A phenylalanine on a strand of the target, an endonuclease from Bacteroidota, marked this site. Around it lay a helix with both charged and hydrophobic side chains and a loop at the end of the chain. The binder was a helical miniprotein of 63 residues.

Target sequence, possibly a single domain: MDIFVYILFSIKDDDRFEFGFASDLETRIKAHNQGLSPLTKNFRPWKLFATKKVETRSQAAIMVKDLRRMKSKDGMVIYMLQNDFVVSKE

Starting binder: MSNYEYLARRFVRKRNYPVLSMLINYIIDHEPDFMERLKDAGGELGEAYEVYKRVLARRAAAQ

Predicted starting complex, target first:
């Protein structure tokens, strides 16, 4: 089963990012956009920004923790480029 | 607006040319035609195209 670390950004507020991981990206993004998470509902809609396929939940959790510790969007972008994230074209 | 355009505009606006150059190197490696499509763009994307030309020159010199 594939595990994906994801970065979402808010169309409403382009300085807001959400980080997480899931085995089903489409369902997870849909859940955020349906308002099922209190932390993300007020900044809907959310758009996929980048993903990274990883082998284990432990690897995913470490990457999400690293992303959340970034102090700026610039740091986040550097991290994702250095760690071979795939930037969404859409 | 694509995510590449969003990021390019952001880093031009913030004058963060080191990160813009990293992004451009990534784009060259993953979607090489994208930067060439900006050749006649104005504004922030036009500035990104000028940085792209400098990145290409640096890559050529390193070969």
């Amino acid at each position: 089963m594939d595990i994906f670390v994801y970065i979402l950004f808010s169309i409403k507020d382009d300085d807001r990012f959400e980080f997480g991981f899931a085995s089903d990206l489409e369902t997870r993004i849909k859940a955020h956009n349906q308002g099922l998470s209190p932390l993300t509902k007020n900044f809907r809609p959310w758009k996929l920004f980048a993903t990274k396929k990883v082998e284990t939940r432990s690897q995913a959790a470490i990457m999400v923790k690293d992303l959340r510790r970034m102090k700026s969007k610039d740091g986040m972008v550097i991290y994702m480029l250095q760690n071979d994230f795939v930037v969404s074209k859409e | 607006m694509s995510n590449y355009e969003y990021l390019a505009r952001r880093f031009v606006r913030k004058r963060n040319y080191p990160v813009l150059s990293m992004l451009i190197n990534y784009i060259i490696d993953h979607e090489p035609d994208f930067m060439e499509r900006l050749k006649d763009a104005g504004g922030e994307l036009g500035e990104a195209y000028e940085v792209y030309k400098r990145v290409l020159a640096r890559r050529a010199a390193a070969q």

All structures and outcomes here were model predictions, and experiments might show different effects on binding.

At the start, the binder's first helix lay against that phenylalanine, Phe49, and reached the target's Lys73, Asp74 and Val77. Its second helix covered the target's Ile78, Leu81 and Val87. Each round made swaps in the best binder so far, called the baseline, and was compared with it.

## Round 1: Asn3

N3P outperformed the starting design by a wide margin in silico. Asn3, early in the binder's first helix, had packed on the target's Phe49 and hydrogen-bonded to the backbone of Leu48 and Ser88. Proline gave up those bonds and rested against the target's Phe9, Phe49 and Ser88. Its compact ring probably suited this aromatic patch, and proline is well tolerated in a helix's first turn. The swap was carried forward.

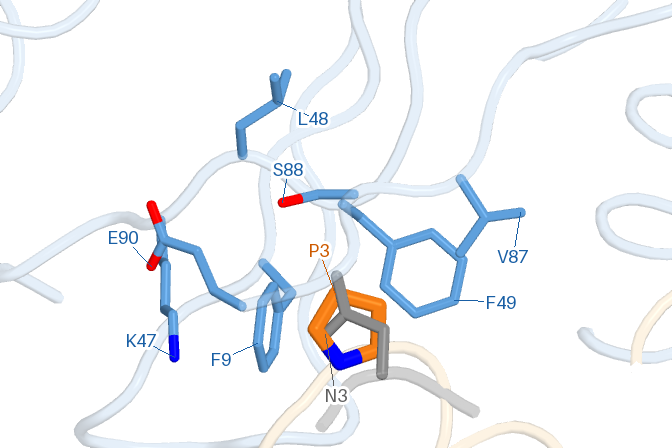
N3P beside the target's Phe9, Phe49 and Ser88, with the old side chain in gray, the new one in orange and target residues in blue. Only one of the repeated predictions is pictured each time, with dashes for its possible hydrogen bonds; a bond that most other predictions lack is treated as absent in the text.

## Round 2: Pro3

P3F badly underperformed the baseline in silico. Phenylalanine kept proline's partners and also reached the target's Leu48 and Val87, but the binder's Tyr6 lost its hold on the target's Asp15 and Phe17. The larger ring may have shifted the helix, so that touching more of the target brought no benefit. Proline stayed.

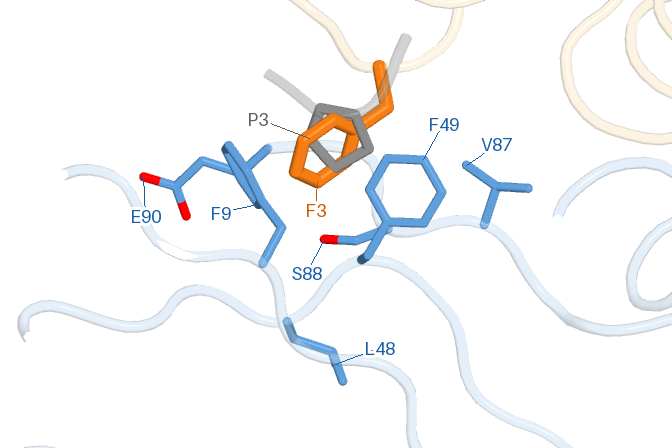
P3F among the target's Phe9, Leu48, Phe49, Val87 and Ser88.

## Round 3: Met22

With M22Q, the design underperformed in silico. Met22, on the binder's second helix, had packed against the target's Leu81, which glutamine only grazed. The two side chains are similar in length, so the likely cost was a polar amide facing a hydrophobic surface. Methionine was retained.

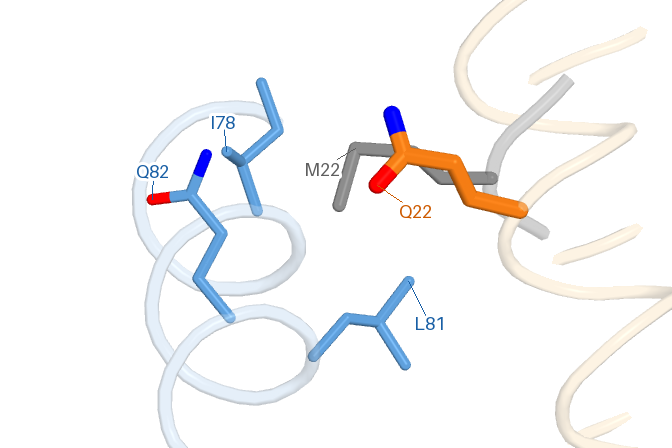
M22Q near the target's Ile78, Leu81 and Gln82.

## Round 4: Tyr6

Y6M also underperformed the baseline in silico. From the first helix, Tyr6 had hydrogen-bonded to the target's Asp15 and packed on Phe17 and Phe49. Methionine still touched Phe49 but otherwise leaned toward Phe9 and Asp14, without the hydrogen bond. The binder's Arg10 also came close to the target's like-charged Lys73. Either change could have contributed, and tyrosine was kept.

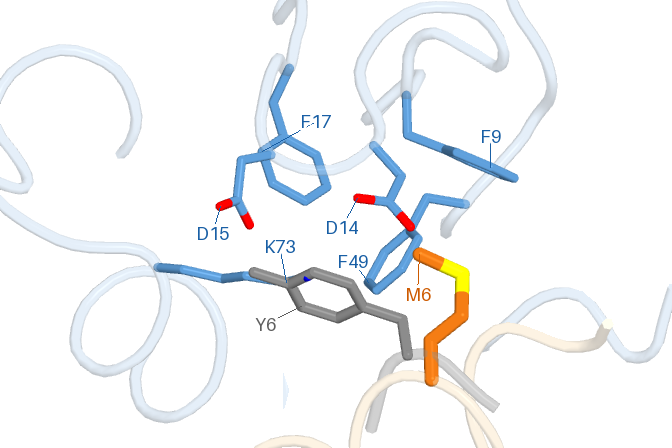
Y6M with the target's Phe9, Asp14, Asp15, Phe17 and Phe49.

## Round 5: Leu7

L7F underperformed severely in silico. Leu7, on the binder's first helix, had sat in a hydrophobic hollow formed by the target's Phe49, Val77, Met80 and Val87. The variant could not be placed reliably on the target, leaving no new contacts to read. A rigid aromatic ring may simply not have fitted that space. Leucine remained.

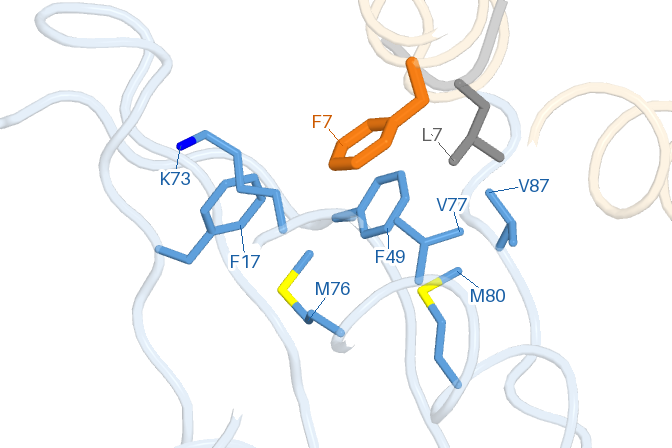
L7F by the target's Phe49, Val77, Met80 and Val87.

## Round 6: Tyr6

Y6H fell far short, underperforming the baseline in silico. No dependable binding mode emerged. Histidine is shorter and more polar than tyrosine, and perhaps could neither reach the target's Asp15 nor pack as well on Phe17 and Phe49. The swap was dropped.

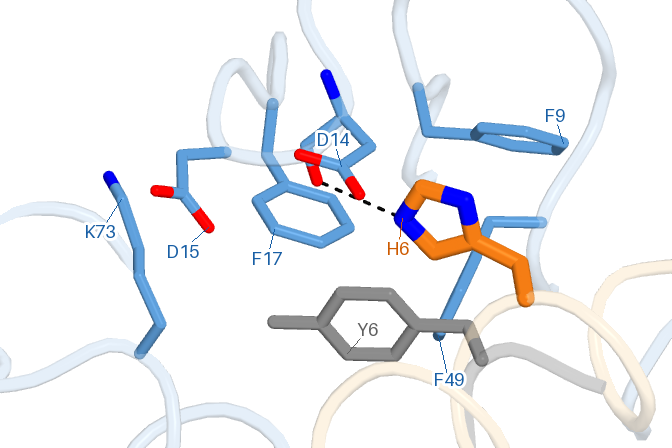
Y6H near the target's Asp15, Phe17 and Phe49.

## Round 7: Pro3 and Leu7

The pair P3K/L7V heavily underperformed in silico. The binder's position on the target became uncertain. Lysine put a charge where proline had met the target's Phe9 and Phe49, while valine shortened the side chain that had reached Val77 and Met80. Both were plausible liabilities, but their effects could not be separated, and neither was kept.

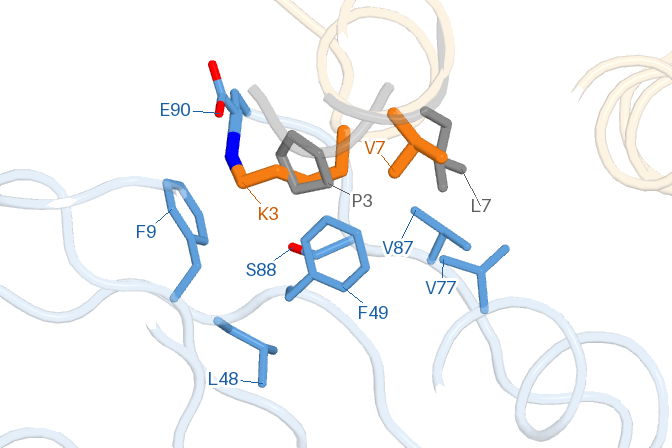
P3K/L7V with the target's Phe9, Phe49, Val77, Val87 and Ser88.

## Round 8: Met1

M1F performed on a par with the baseline in silico. Met1, at the binder's loose N-terminus, had touched the target's Asp14, whereas phenylalanine lay on Phe9, Ile11 and Phe49. This hydrophobic packing brought no clear gain, possibly because a mobile chain end anchors little. Methionine stayed.

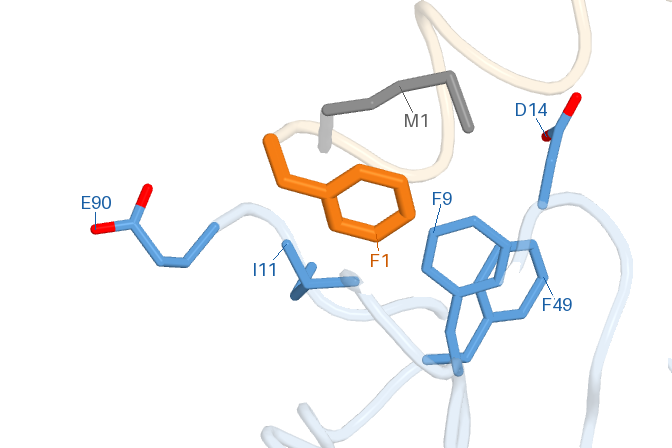
M1F next to the target's Phe9, Ile11, Asp14 and Phe49.

## Round 9: Tyr6

Y6F underperformed by a large margin in silico. Phenylalanine still packed on the target's Phe17 and Phe49 and added Asp14, but had no hydroxyl to bond with Asp15. On the binder's second helix, Leu23 left the target's Leu81, and Tyr26 lost its hydrogen bond to the backbone of Val87. In this baseline, an aromatic ring at position 6 apparently needed its hydroxyl. Tyrosine was retained.

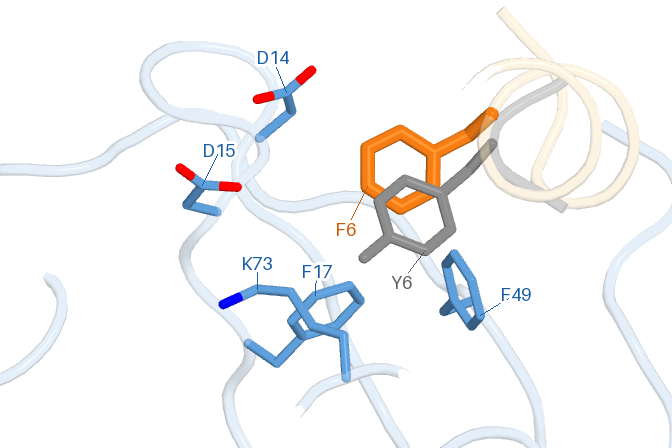
Y6F among the target's Asp14, Asp15, Phe17 and Phe49.

## Round 10: Arg10

R10Y outperformed the baseline in silico. Arg10, on the first helix, had formed a salt bridge with the target's Asp74 while lying against the positively charged Lys73. Tyrosine packed on both and hydrogen-bonded to Asp74, which probably preserved a polar link while removing charge repulsion. The binder's Tyr6 also moved its hydrogen bond from the target's Asp15 to Lys73. Tyr10 joined the baseline.

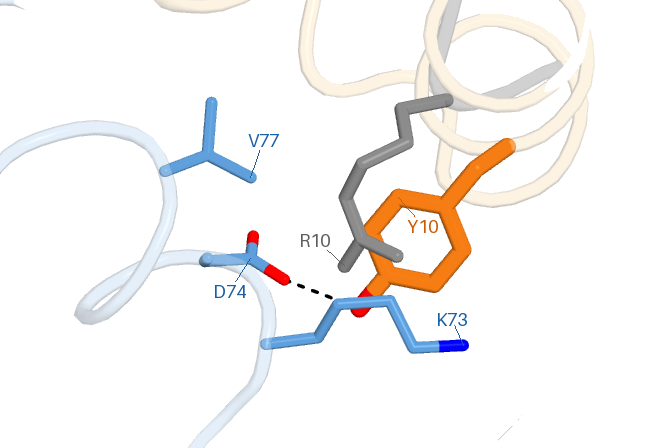
R10Y facing the target's Lys73, Asp74 and Val77.

## Round 11: Glu31

Next came E31D, which outperformed the new baseline in silico. In the loop after the binder's second helix, both glutamate and aspartate packed on the target's Lys89 and formed a salt bridge with it. The contacts therefore did not explain the gain, though the shorter side chain may have suited the loop. Asp31 was carried forward.

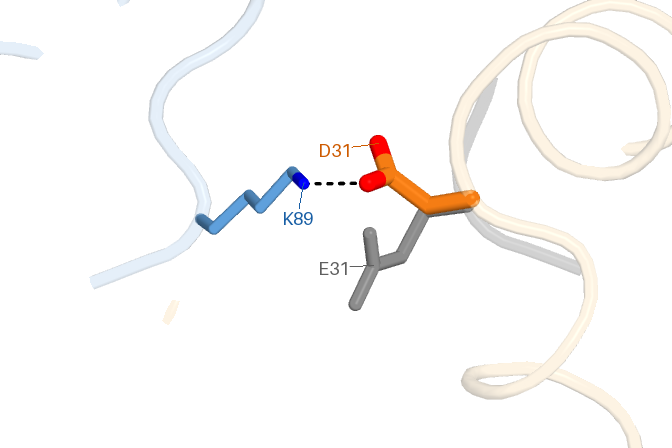
E31D beside the target's Lys89.

## Round 12: Leu23

L23F roughly matched the baseline in silico. Leu23, on the second helix, had only brushed the target's Leu81, and phenylalanine packed on both Leu81 and Val87. The binder's N-terminal end gained contacts too. However, its Tyr26 lost a hydrogen bond to the backbone of the target's Phe85, and its Asp31 lost the salt bridge to Lys89. Gains and losses may have cancelled, and leucine stayed.

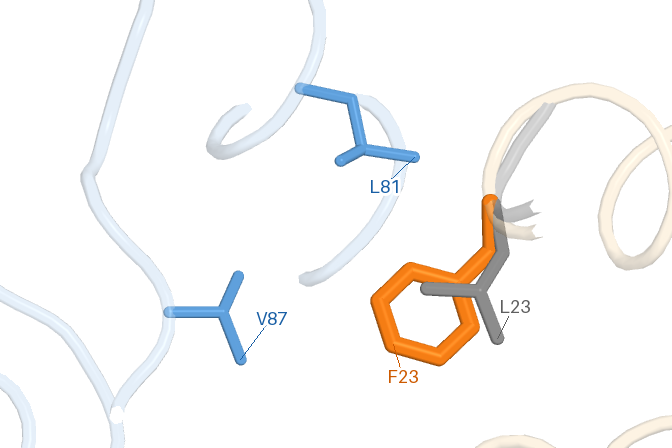
L23F near the target's Leu81 and Val87.

## Round 13: Tyr6

Y6L left performance essentially unchanged in silico. Tyr6 had by then been packing on the target's Asp14, Phe17, Phe49 and Lys73, with hydrogen bonds to Lys73 and the Asp14 backbone. Leucine touched just Phe9 and Asp14. The contacts did not show why this cost so little when earlier replacements had hurt. Leucine's helix-friendly shape may have compensated, or the binder's Tyr10 and Asp31 may have made the position less critical. The baseline was unchanged.

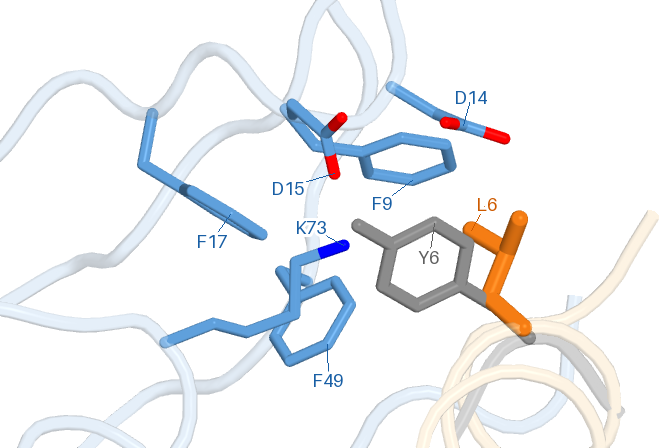
Y6L with the target's Phe9, Asp14, Phe17, Phe49 and Lys73.

## Round 14: Met1

M1E came out about level with the baseline in silico. Methionine had been only marginally in contact with the target's Phe9, Lys47 and Glu90, and glutamate merely skimmed the last two. With an aromatic and an acidic replacement both neutral, the binder's first residue appeared to matter little. The swap was not adopted.

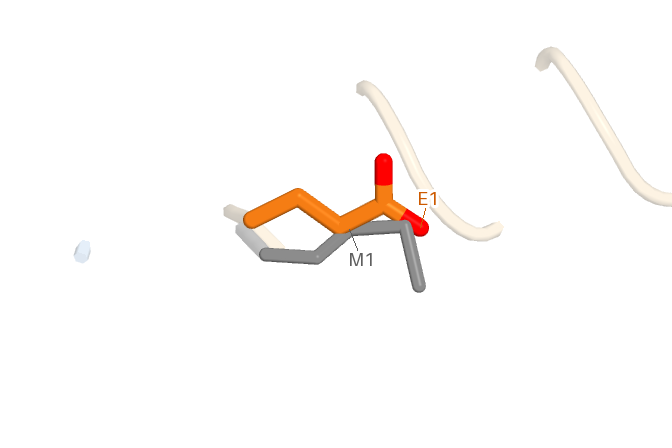
M1E, with no target residue near enough to be drawn.

## Round 15: Tyr4 and Tyr6

Together, Y4N/Y6L outperformed the baseline in silico. The binder's Tyr4 had packed on the target's Val87, which asparagine scarcely reached, and Leu6 again settled on Phe9 and Asp14. Elsewhere, the binder's Ser2 met the target's Glu90, Leu7 met Lys73, and the His30 backbone hydrogen-bonded to Lys89. The links from the binder's Tyr26 to the Phe85 backbone and from Asp31's charge to Lys89 were lost.

Y6L alone had been neutral on this same baseline, which pointed to Y4N or to the combination. Removing bulk may have let the helix seat differently. Both swaps were carried forward.

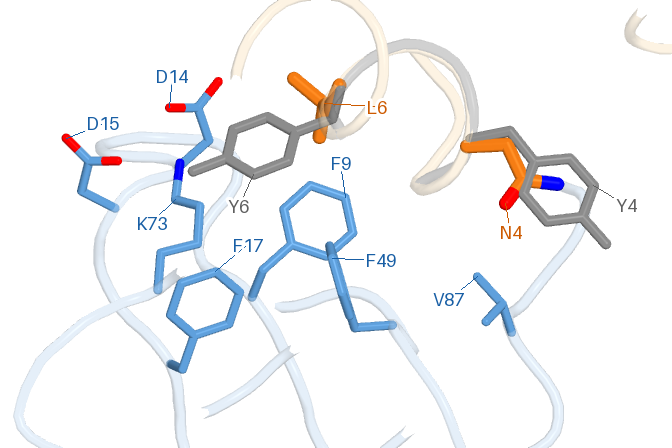
Y4N/Y6L with the target's Phe9, Asp14, Phe49, Lys73 and Val87.

## Round 16: Leu7

L7I underperformed the baseline in silico. Isoleucine kept leucine's packing on the target's Phe49 and Val77 but lost Lys73. The binder's Ser2 and Pro3 also came away from the target's Glu90 and Val87, respectively. Since the two residues are isomers, shape was the likely cause, with isoleucine branching closer to the backbone. Leucine was kept.

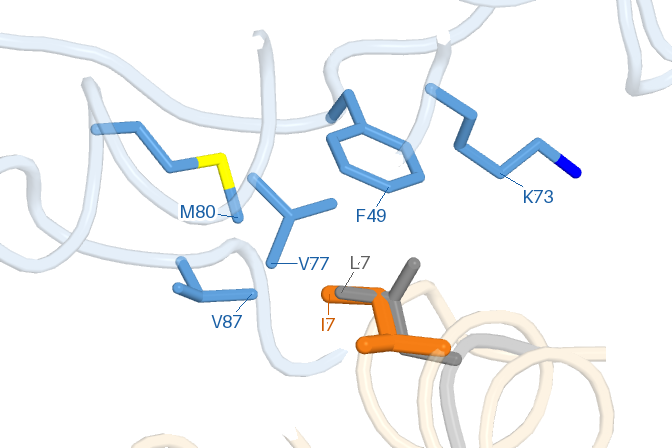
L7I among the target's Phe49, Lys73, Val77 and Met80.

## Round 17: Leu7 and Asp31

In silico, L7P/D31N underperformed drastically. No trustworthy arrangement of the complex was found. Proline at position 7, unlike at position 3, lay beyond the first turn, where it would be expected to disrupt the helix. Asparagine removed the negative charge beside the target's Lys89. The proline was the likelier culprit, but neither swap was tried alone, and both were discarded.

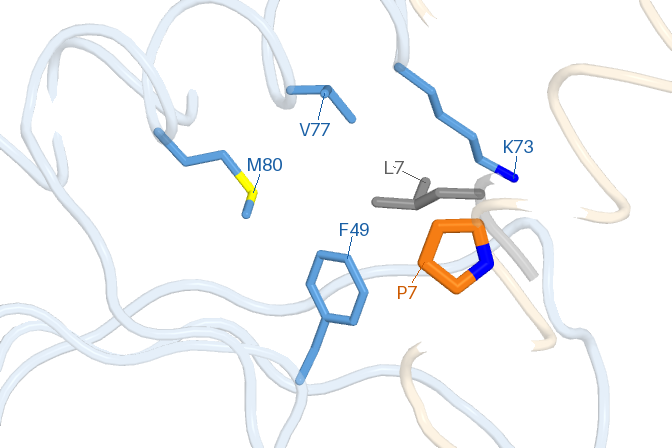
The L7P swap near the target's Phe49, Lys73, Val77 and Met80.

## Round 18: Leu23

L23R sharply underperformed the baseline in silico. Like leucine, arginine made little contact, only brushing the target's Leu81 and Val87. The binder's first helix rearranged, with Leu7 trading the target's Lys73 for Val87 and Ser2 leaving Glu90. Since phenylalanine had been tolerated here, a charge in hydrophobic surroundings seemed a likelier problem than size. Leucine remained.

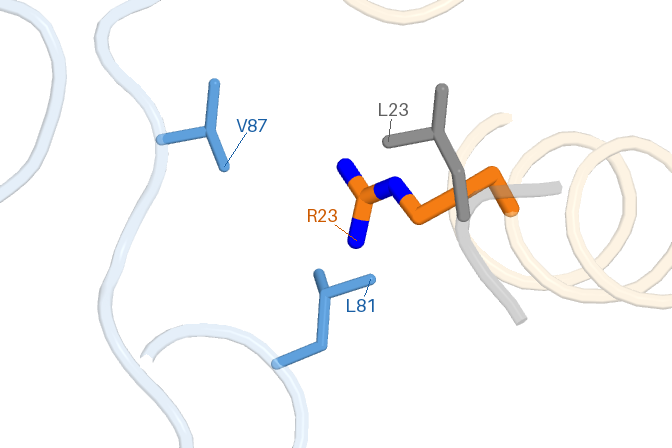
L23R by the target's Leu81 and Val87.

## Round 19: Tyr10 and Phe11

Y10W/F11R greatly underperformed in silico. The variant had no reliable placement on the target. Tryptophan removed the hydroxyl that had bonded to the target's Asp74, and arginine replaced a ring that had packed on Asp74 and Val77, bringing positive charge back near Lys73. Either could have been responsible, and neither was kept.

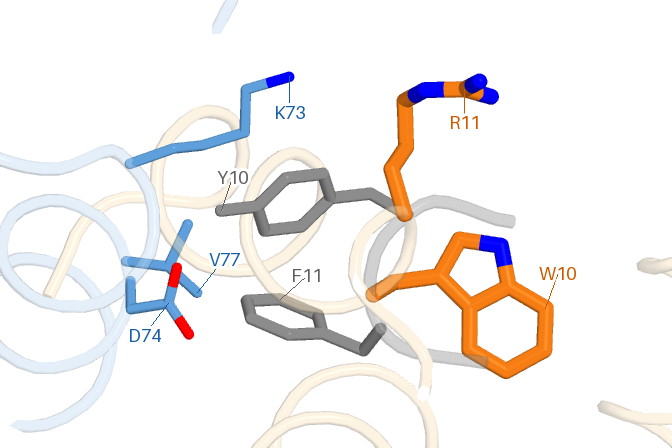
Y10W/F11R laid onto the earlier design's pose, with the target's Lys73, Asp74 and Val77.

## The resulting binder

The best design was the baseline from round 15, carrying N3P/Y4N/Y6L/R10Y/E31D. It far outperformed the starting design in silico, and its interface was predicted with confidence.

Final binder: MSPNELLARYFVRKRNYPVLSMLINYIIDHDPDFMERLKDAGGELGEAYEVYKRVLARRAAAQ

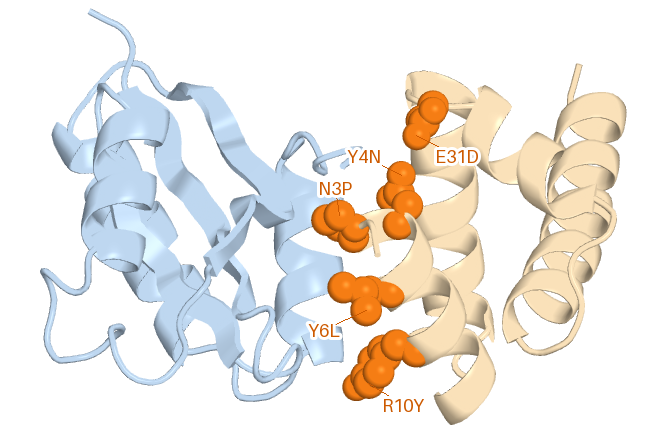
The whole final complex, with the target in pale blue, the binder in pale orange and the side chains that differ from the start as orange spheres.

## What the target wanted

On the binder's first helix, the predictions favored a compact proline at position 3, against the target's Phe49, and leucine at position 7, between Phe49, Lys73 and Val77. At position 10, tyrosine was preferred to arginine facing the target's Lys73 and Asp74. The binder's Phe11, Lys14 and Asn16 also engaged Asp74, though none was tested alone. Position 6 depended on context: tyrosine beat methionine, histidine and phenylalanine early on, while leucine served later and did best alongside Asn4.

On the second helix, the predictions favored hydrophobic side chains at positions 22 and 23, near the target's Leu81. The binder's untested Val19 and Tyr26 extended that face over the target's Ile78 and Val87. Aspartate was preferred to glutamate at position 31, beside the target's Lys89, although its salt bridge did not persist. Position 1 tolerated both swaps tried.

The predictions argued against phenylalanine at position 3 or 7, isoleucine at 7, glutamine at 22 and arginine at 23. Overall, they favored side chains that fitted the hydrophobic surface closely over ones that merely touched more of it.